# Side-chain changes in a nanobody designed against Ubc12

Target, the NEDD8-conjugating enzyme Ubc12 from Xenopus laevis: MIKLFSLKQQKKEEESAGGTKGSSKKASAAQLRIQKDITELNLPKTCEIEFSDHDDLLNFKLVICPDEGFYKGGKFVFSFKVGQGYPHDPPKVKCETMVYHPNIDLEGNVCLNILREDWKPVLTINSIIYGLQYLFLEPNPEDPLNKEAAEVLQNNRRLFEQNVQRSMRGGYIGSTYFERCLK

Starting nanobody (VHH, 122 residues): QVQLQESGGGLVQAGGSLRLSCTTSGFTFIYYDLSWFRQAPGEEREFVGAIIAFGGDTYYADSVKGRFTISRDNAKNTFYLQMNSLKTEDTAVYYCAAVHLFGPRSSREYYWGQGTQVTVSS

A model of the two together, with the target as the first chain:
Amino acid sequence: MIKLFSLKQQKKEEESAGGTKGSSKKASAAQLRIQKDITELNLPKTCEIEFSDHDDLLNFKLVICPDEGFYKGGKFVFSFKVGQGYPHDPPKVKCETMVYHPNIDLEGNVCLNILREDWKPVLTINSIIYGLQYLFLEPNPEDPLNKEAAEVLQNNRRLFEQNVQRSMRGGYIGSTYFERCLK
Amino acid sequence: QVQLQESGGGLVQAGGSLRLSCTTSGFTFIYYDLSWFRQAPGEEREFVGAIIAFGGDTYYADSVKGRFTISRDNAKNTFYLQMNSLKTEDTAVYYCAAVHLFGPRSSREYYWGQGTQVTVSS
Repeated sequence: MIKLFSLKQQKKEEESAGGTKGSSKKASAAQLRIQKDITELNLPKTCEIEFSDHDDLLNFKLVICPDEGFYKGGKFVFSFKVGQGYPHDPPKVKCETMVYHPNIDLEGNVCLNILREDWKPVLTINSIIYGLQYLFLEPNPEDPLNKEAAEVLQNNRRLFEQNVQRSMRGGYIGSTYFERCLK
Repeated sequence: QVQLQESGGGLVQAGGSLRLSCTTSGFTFIYYDLSWFRQAPGEEREFVGAIIAFGGDTYYADSVKGRFTISRDNAKNTFYLQMNSLKTEDTAVYYCAAVHLFGPRSSREYYWGQGTQVTVSS
């Protein structure tokens, strides 16, 4: 996997050598904007971003390892798919890690306002990363994708914490088995 | 409790400069977009500019671009509006406002300050 620092250095060198080495084709508006967003990333210490290909900035993974709150000690992987409508359309983001969370369902769908109705083209990949981290700091029971997790959080905070810890260690919550996702 | 308080308003000659401050409390500052609005007598409140949470990108109404600058000091929980090259049409009550960037659904509820008067004399 390609580390963000190495990718930033490579992209700076390409810019100094005359921008993209476009001997094969022109970069799309989405590719130009994502390249800018990636070179300007300033990640929280709990977050890491991974690329499988130097030349594919439109598809990448984010790893969040929370160091405080209910999810402390977990490792959560998100996939980003940046479409040709970026930055006018937001990226598609999925949680690849099965997590017990009121705002993330068992299929990995994420309920975050800036991924949908509150997206604005001025927002960047960095904004989304901070938003995803925020969900682990402040899980919200009032508009859930996972109603069972939300009810437990709202009615029995201690049980919610126990359920989160059990799910991260690997185990059943009700009839649902959660795979181990400790760092 | 979220609270915002403007300061720094006053009387200034056209062509002059003035710096407004907005001191905030009761929230984690870096998660909020901050905006400045203004309202002249008999007119609707109009957008002046904003600074976005985290990255600090700024936006300005066309009428103030190049003359006004928004900045933030996260350590002091304070936002600023630096107003240069002031014109008589900049005369208004200036309000700071804040809105949380993130939520599971849209949150469009602004928290407002009480306003500070800026008067630009010819």

The site on Ubc12 combined a largely nonpolar patch (L112, I114, Y130, G131 and Y134) with loops bearing the charged residues E117, D118, K120, E142 and D143. All three nanobody CDRs touched the target. All structures and outcomes were model predictions, and experiments might show different effects.

Numbering is sequential along each chain and follows no antibody scheme. Below, residues belong to the nanobody unless assigned to the target.

## 1. F102Y

F102 in CDR3 lay against target L112, I114, Y130, G131 and Y134. With tyrosine there, predicted binding was probably weaker, and the starting design remained the current lead.

The nanobody shifted, leaving Y102 against target I114 and L123. Although CDR1 gained contacts, the salt bridge from D33 to target K120 and the hydrogen bond from H100 to target Y134 broke. The added hydroxyl may have been hard to accommodate in the nonpolar patch.

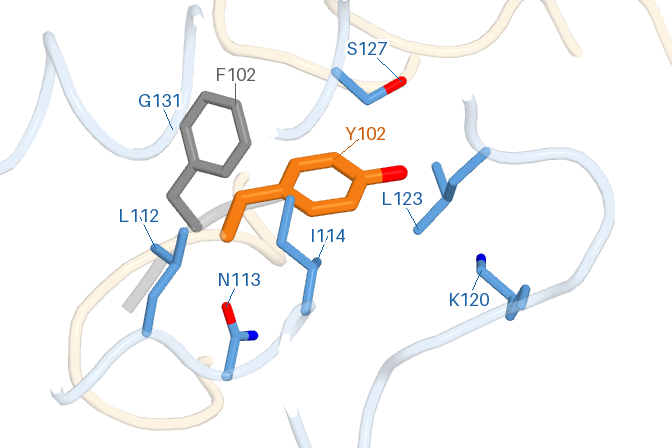
F102Y, with the old side chain in gray, the new one in orange, and target residues including I114, L123 and G131 in blue. Here and below, any dashes link polar atoms that lie close in one sampled model; the description keeps to bonds found in a majority of the models.

## 2. Y31L

Leucine replaced Y31, a CDR1 residue that rested on target Y134. The mutant came out behind in the prediction and was dropped. It could not be placed reliably on the target, so no contacts explained the result. A shorter, branched side chain may have fitted this spot poorly.

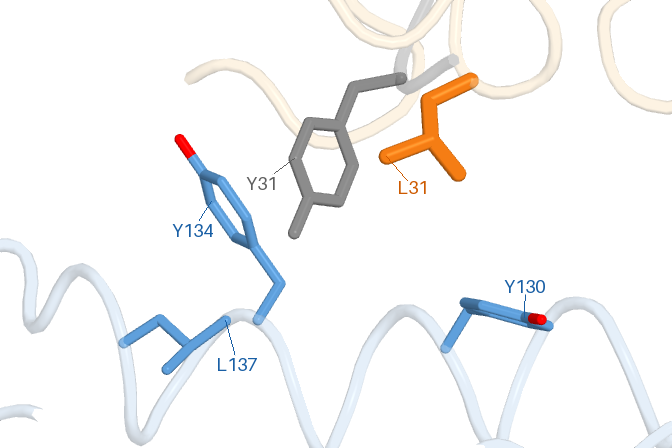
Y31L with target Y130, Y134 and L137.

## 3. H100N+R105S

Both changes fell in CDR3, where H100 leaned on and hydrogen-bonded to target Y134, and R105 touched target D143. The pair was expected to give a weaker binder, with some doubt, and was not kept.

N100 retained the hydrogen bond without the packing, S105 made no lasting contact, and D33 lost its salt bridge to target K120. The smaller side chains plausibly covered the surface less well, but their effects could not be separated.

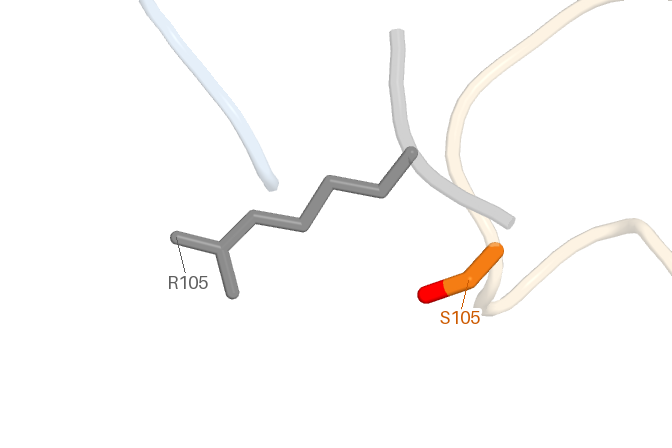
R105S, with the old binder laid onto the new pose and no target residue near enough to draw.

## 4. S107R

S107 in CDR3 had no consistent contact with the target. Arginine left predicted binding about the same, and serine stayed.

R107 formed a salt bridge with target E142, and I52, Y59 and F102 added contacts, while H100 lost its hydrogen bond to target Y134. Gains and losses may have cancelled, and exposed salt bridges often contribute little because water competes for both charges.

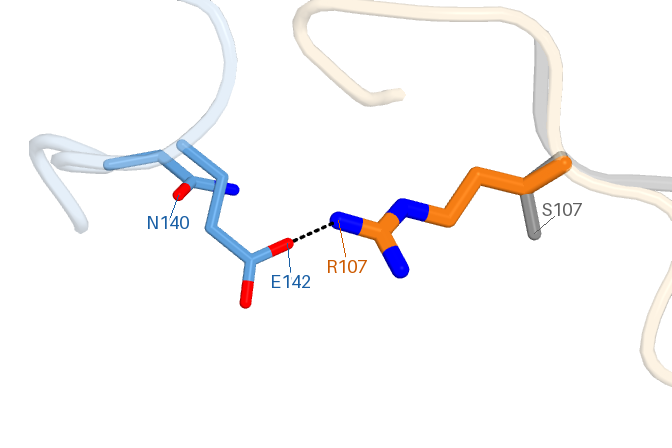
S107R with target N140 and E142.

## 5. Y31I+F102Y

This mutant altered Y31, which touched target Y134, and F102, which covered the target's nonpolar patch. Its predicted binding was weaker, so neither change was adopted.

No dependable pose emerged from which to read contacts. The result agreed with the earlier ones for a branched residue at 31 and tyrosine at 102, but the share due to isoleucine was unknown.

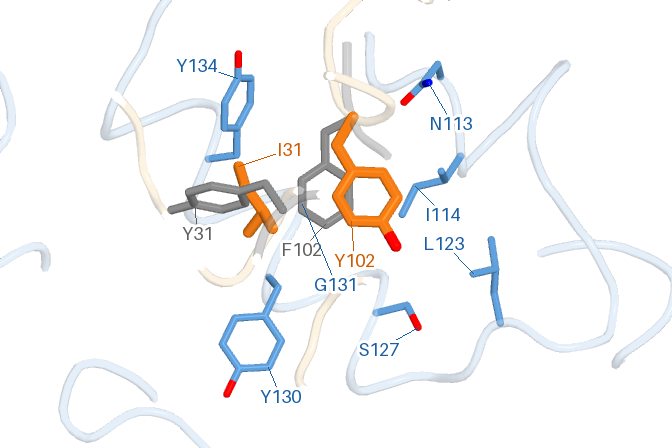
Y31I+F102Y with target residues including I114, Y130, G131 and Y134.

## 6. D57L+F102Y

D57 in CDR2, which lay against target V122, became leucine, while F102 on the nonpolar patch again became tyrosine. The mutant probably fell behind in the prediction, and the current lead stood.

L57 still touched target V122, but Y102 packed only against target I114. Y31 gained contacts, while the links from D33 to target K120 and H100 to target Y134 lost their salt bridge and hydrogen bond. The resemblance to F102Y alone suggested that tyrosine contributed, leaving the effect of leucine unresolved.

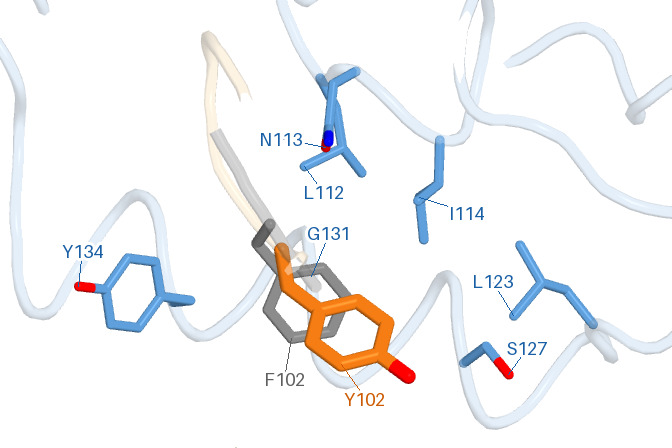
F102Y in the double mutant, with target residues including L112, I114 and Y134.

## 7. G103N

G103 in CDR3 hydrogen-bonded through its backbone to target N113. The asparagine mutant came out about level in the prediction and was not carried forward.

The new residue only grazed target N113, and H100 lost its hydrogen bond to target Y134. New packing of Y31 on target Y130 and R105 on target R116 may have compensated, although the latter brought two positive charges together.

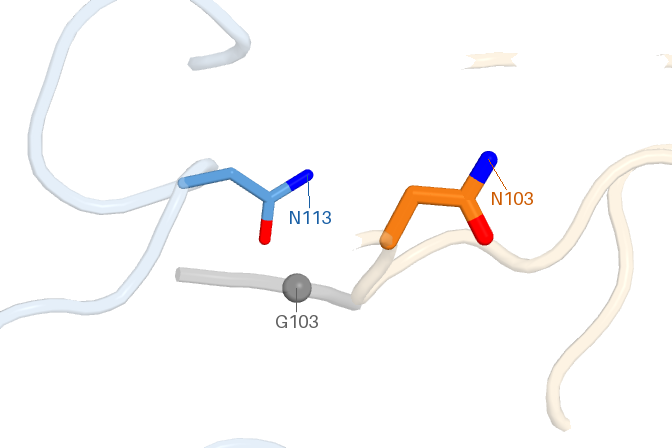
G103N with target N113.

## 8. G103R

The same glycine, with its backbone bonds to target N113, was changed to arginine. Predicted binding was essentially unchanged, and glycine was retained.

R103 traded those bonds for a salt bridge with target D118. Y59 gained a hydrogen bond to target K120, while R105 met target E117 and approached the like-charged target R116. One set of polar contacts appeared to replace another of similar value.

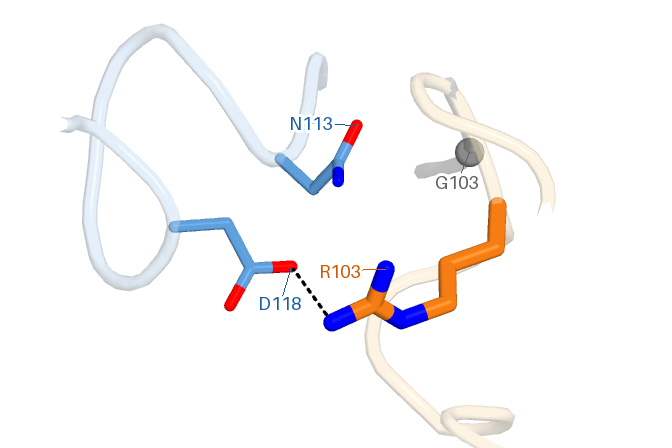
G103R with target N113 and D118.

## 9. D33E+D57N

D33 in CDR1 formed a salt bridge with target K120, and D57 in CDR2 touched target V122. With glutamate at 33 and asparagine at 57, predicted binding was far stronger, and this mutant became the current lead.

Both contacts persisted. In addition, I52 settled against target L123 and Y59 hydrogen-bonded to target K120. A neutral amide may have suited the nonpolar valine better than a carboxylate, or the longer acid may have eased the fit against this target loop. The comparison did not isolate either change.

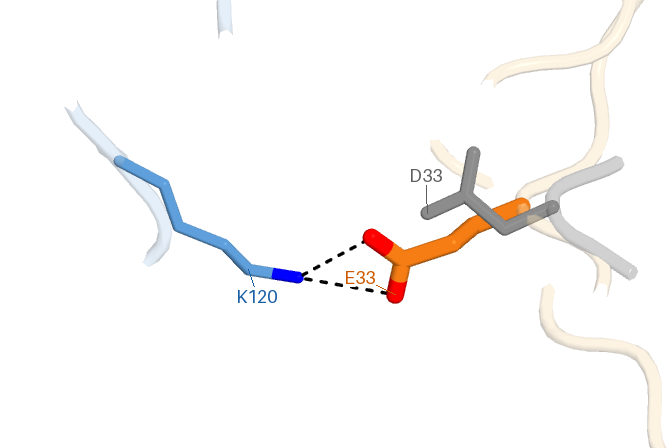
D33E with target K120.

## 10. G55D

Aspartate was introduced at G55, a CDR2 position with no stable target contact. The mutant came out ahead in the prediction, and G55D joined D33E+D57N in the current lead.

D55 only brushed target T124 and S127. Their hydroxyls could offer a carboxylate favorable surroundings, but such light contact did not fully explain the gain.

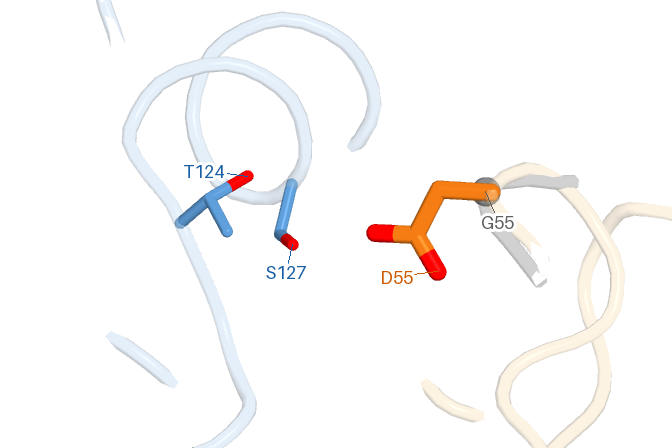
G55D with target T124 and S127.

## 11. G103R

Arginine was tried at 103 in the updated lead, where the glycine backbone still bonded to target N113. The prediction showed little difference, so the change was not kept.

This time R103 preserved the backbone bonds, packed against target N113 and formed a salt bridge with target D118. However, hydrogen bonds from Y59 to target K120 and from S106 to target D118 disappeared, possibly offsetting the additions.

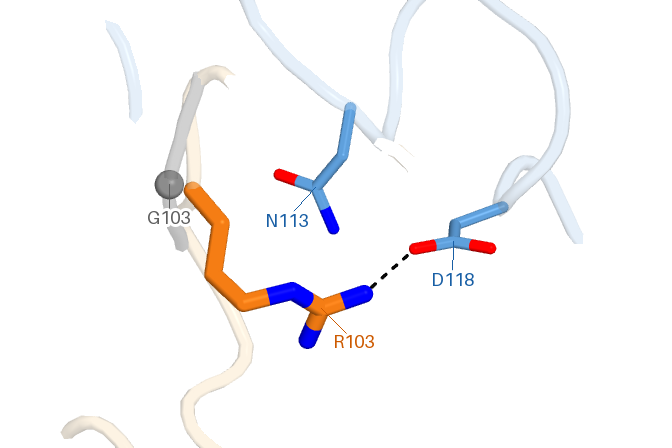
G103R in the updated lead, with target N113 and D118.

## 12. F102L

Leucine replaced the ring of F102, which contacted target L112, I114, Y130, G131 and Y134. The mutant was expected to be a far weaker binder, and phenylalanine stayed.

L102 reached target I114, Y130 and G131, but no longer target L112 or Y134. Neighboring L101 and P104 gained packing, while R105 left target D143. Leucine was probably too small to fill the patch, suggesting that size and shape mattered along with nonpolar character.

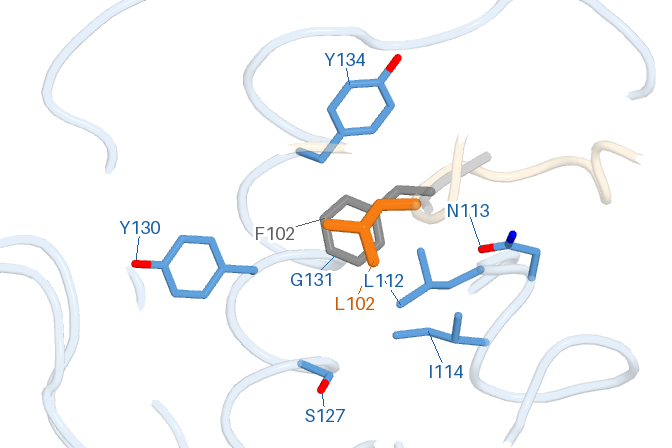
F102L with target residues including L112, I114, Y130 and Y134.

## 13. F54V

F54 in CDR2 lay across target N126, S127 and Y130. Predicted binding was stronger with valine, and the change entered the current lead.

V54 touched only target Y130, and R105 lost its packing on target D143, but D55 now hydrogen-bonded to target T124, N126 and S127. Removing the bulky ring probably gave the adjacent aspartate access to these polar residues.

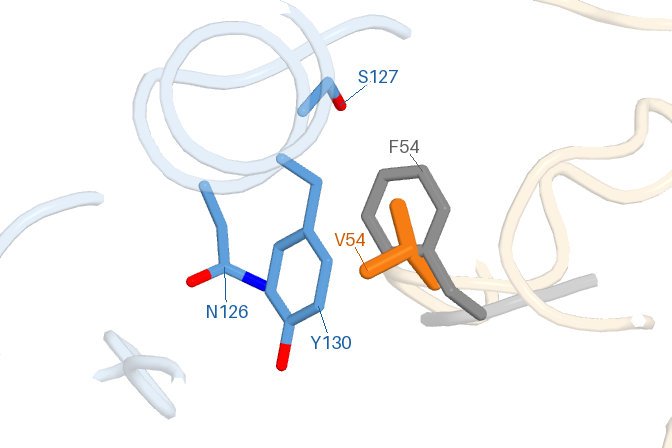
F54V with target N126, S127 and Y130.

## 14. E33D

E33, paired with target K120, was returned to aspartate. The mutant roughly matched the current lead in the prediction, and glutamate was retained.

D33 kept the salt bridge. In CDR3, R105 switched from target E142 to target D143, R108 paired with target D118, and S106 lost its packing on target E117. Either acid seemed adequate at 33. This hinted that D57N mattered more in mutant 9, although the background had since changed.

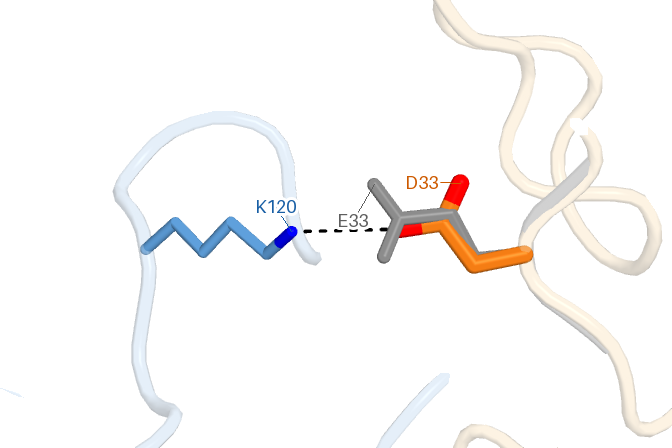
E33D with target K120.

## 15. R105K

R105 in CDR3 formed a salt bridge with target E142. Substituting lysine had no clear effect on predicted binding, and the current lead was unchanged.

K105 rested against target D143. Hydrogen bonds from G103 to target N113 and from D55 to target N126 were lost, while Y31, V54 and P104 gained contacts. The acidic target loop appeared to accept either basic residue without requiring one particular pairing.

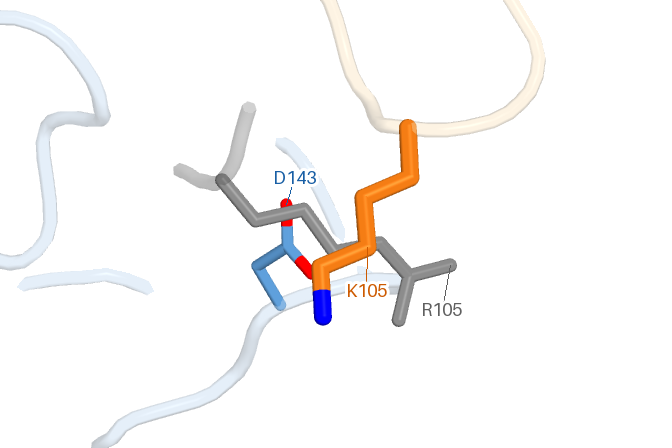
R105K with target D143, the old binder laid onto the new pose.

## 16. Y31M

Y31 in CDR1, still against target Y134, was changed to methionine. The mutant was expected to bind about as well as the current lead, which kept its tyrosine.

M31 made glancing contact with target Y130, Y134 and L137. D55 and H100 lost hydrogen bonds to target N126 and Y134, respectively, while R105 moved from target E142 to target D143 and R108 paired with target D118. Flexible, unbranched methionine may have fitted where leucine did not, although the two were tested in different backgrounds.

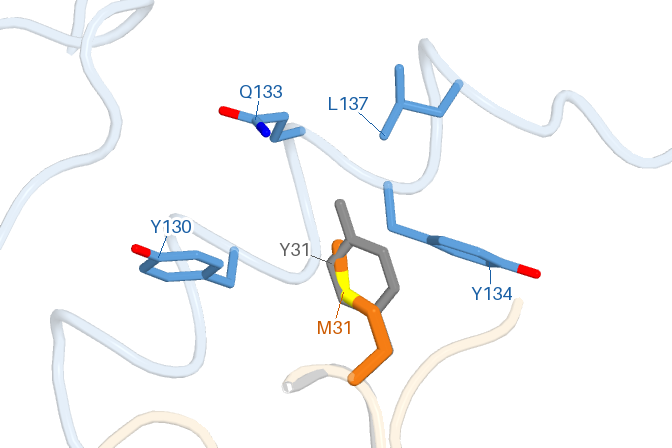
Y31M with target Y130, Q133, Y134 and L137.

## The resulting design

The best design overall was mutant 13, carrying D33E+F54V+G55D+D57N. Its predicted binding was far stronger than that of the starting nanobody, and its interface was modelled with confidence.

Final sequence: QVQLQESGGGLVQAGGSLRLSCTTSGFTFIYYELSWFRQAPGEEREFVGAIIAVDGNTYYADSVKGRFTISRDNAKNTFYLQMNSLKTEDTAVYYCAAVHLFGPRSSREYYWGQGTQVTVSS

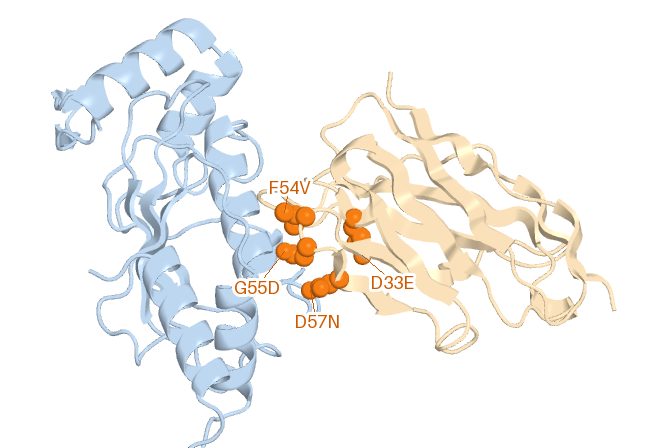
The whole final complex, with the target in pale blue, the nanobody in pale orange, and side chains that differ from the start as orange spheres.

## What the predictions favored

On the target's nonpolar patch, the predictions favored phenylalanine at 102, seated against target I114, Y130, G131 and Y134. Y31 and H100 flanked target Y134, while the backbone of L101, G103 and P104 bonded to target N113 and R116.

Along target residues K120 to S127, they favored an acid of either length at 33, facing the lysine, and a compact valine at 54 beside a hydrogen-bonding aspartate at 55. Neutral N57, tested only as part of a pair, bonded to the backbone of target V122, with I52 and Y59 packed alongside.

Adding arginine at 103 or 107 created salt bridges without a predicted benefit, while lysine at 105 and methionine at 31 were tolerated. The predictions argued most strongly against leucine at 102, and also against leucine at 31 and a bulky phenylalanine at 54 next to D55. With less certainty, they disfavored tyrosine at 102 and the shortening of H100 and R105 together.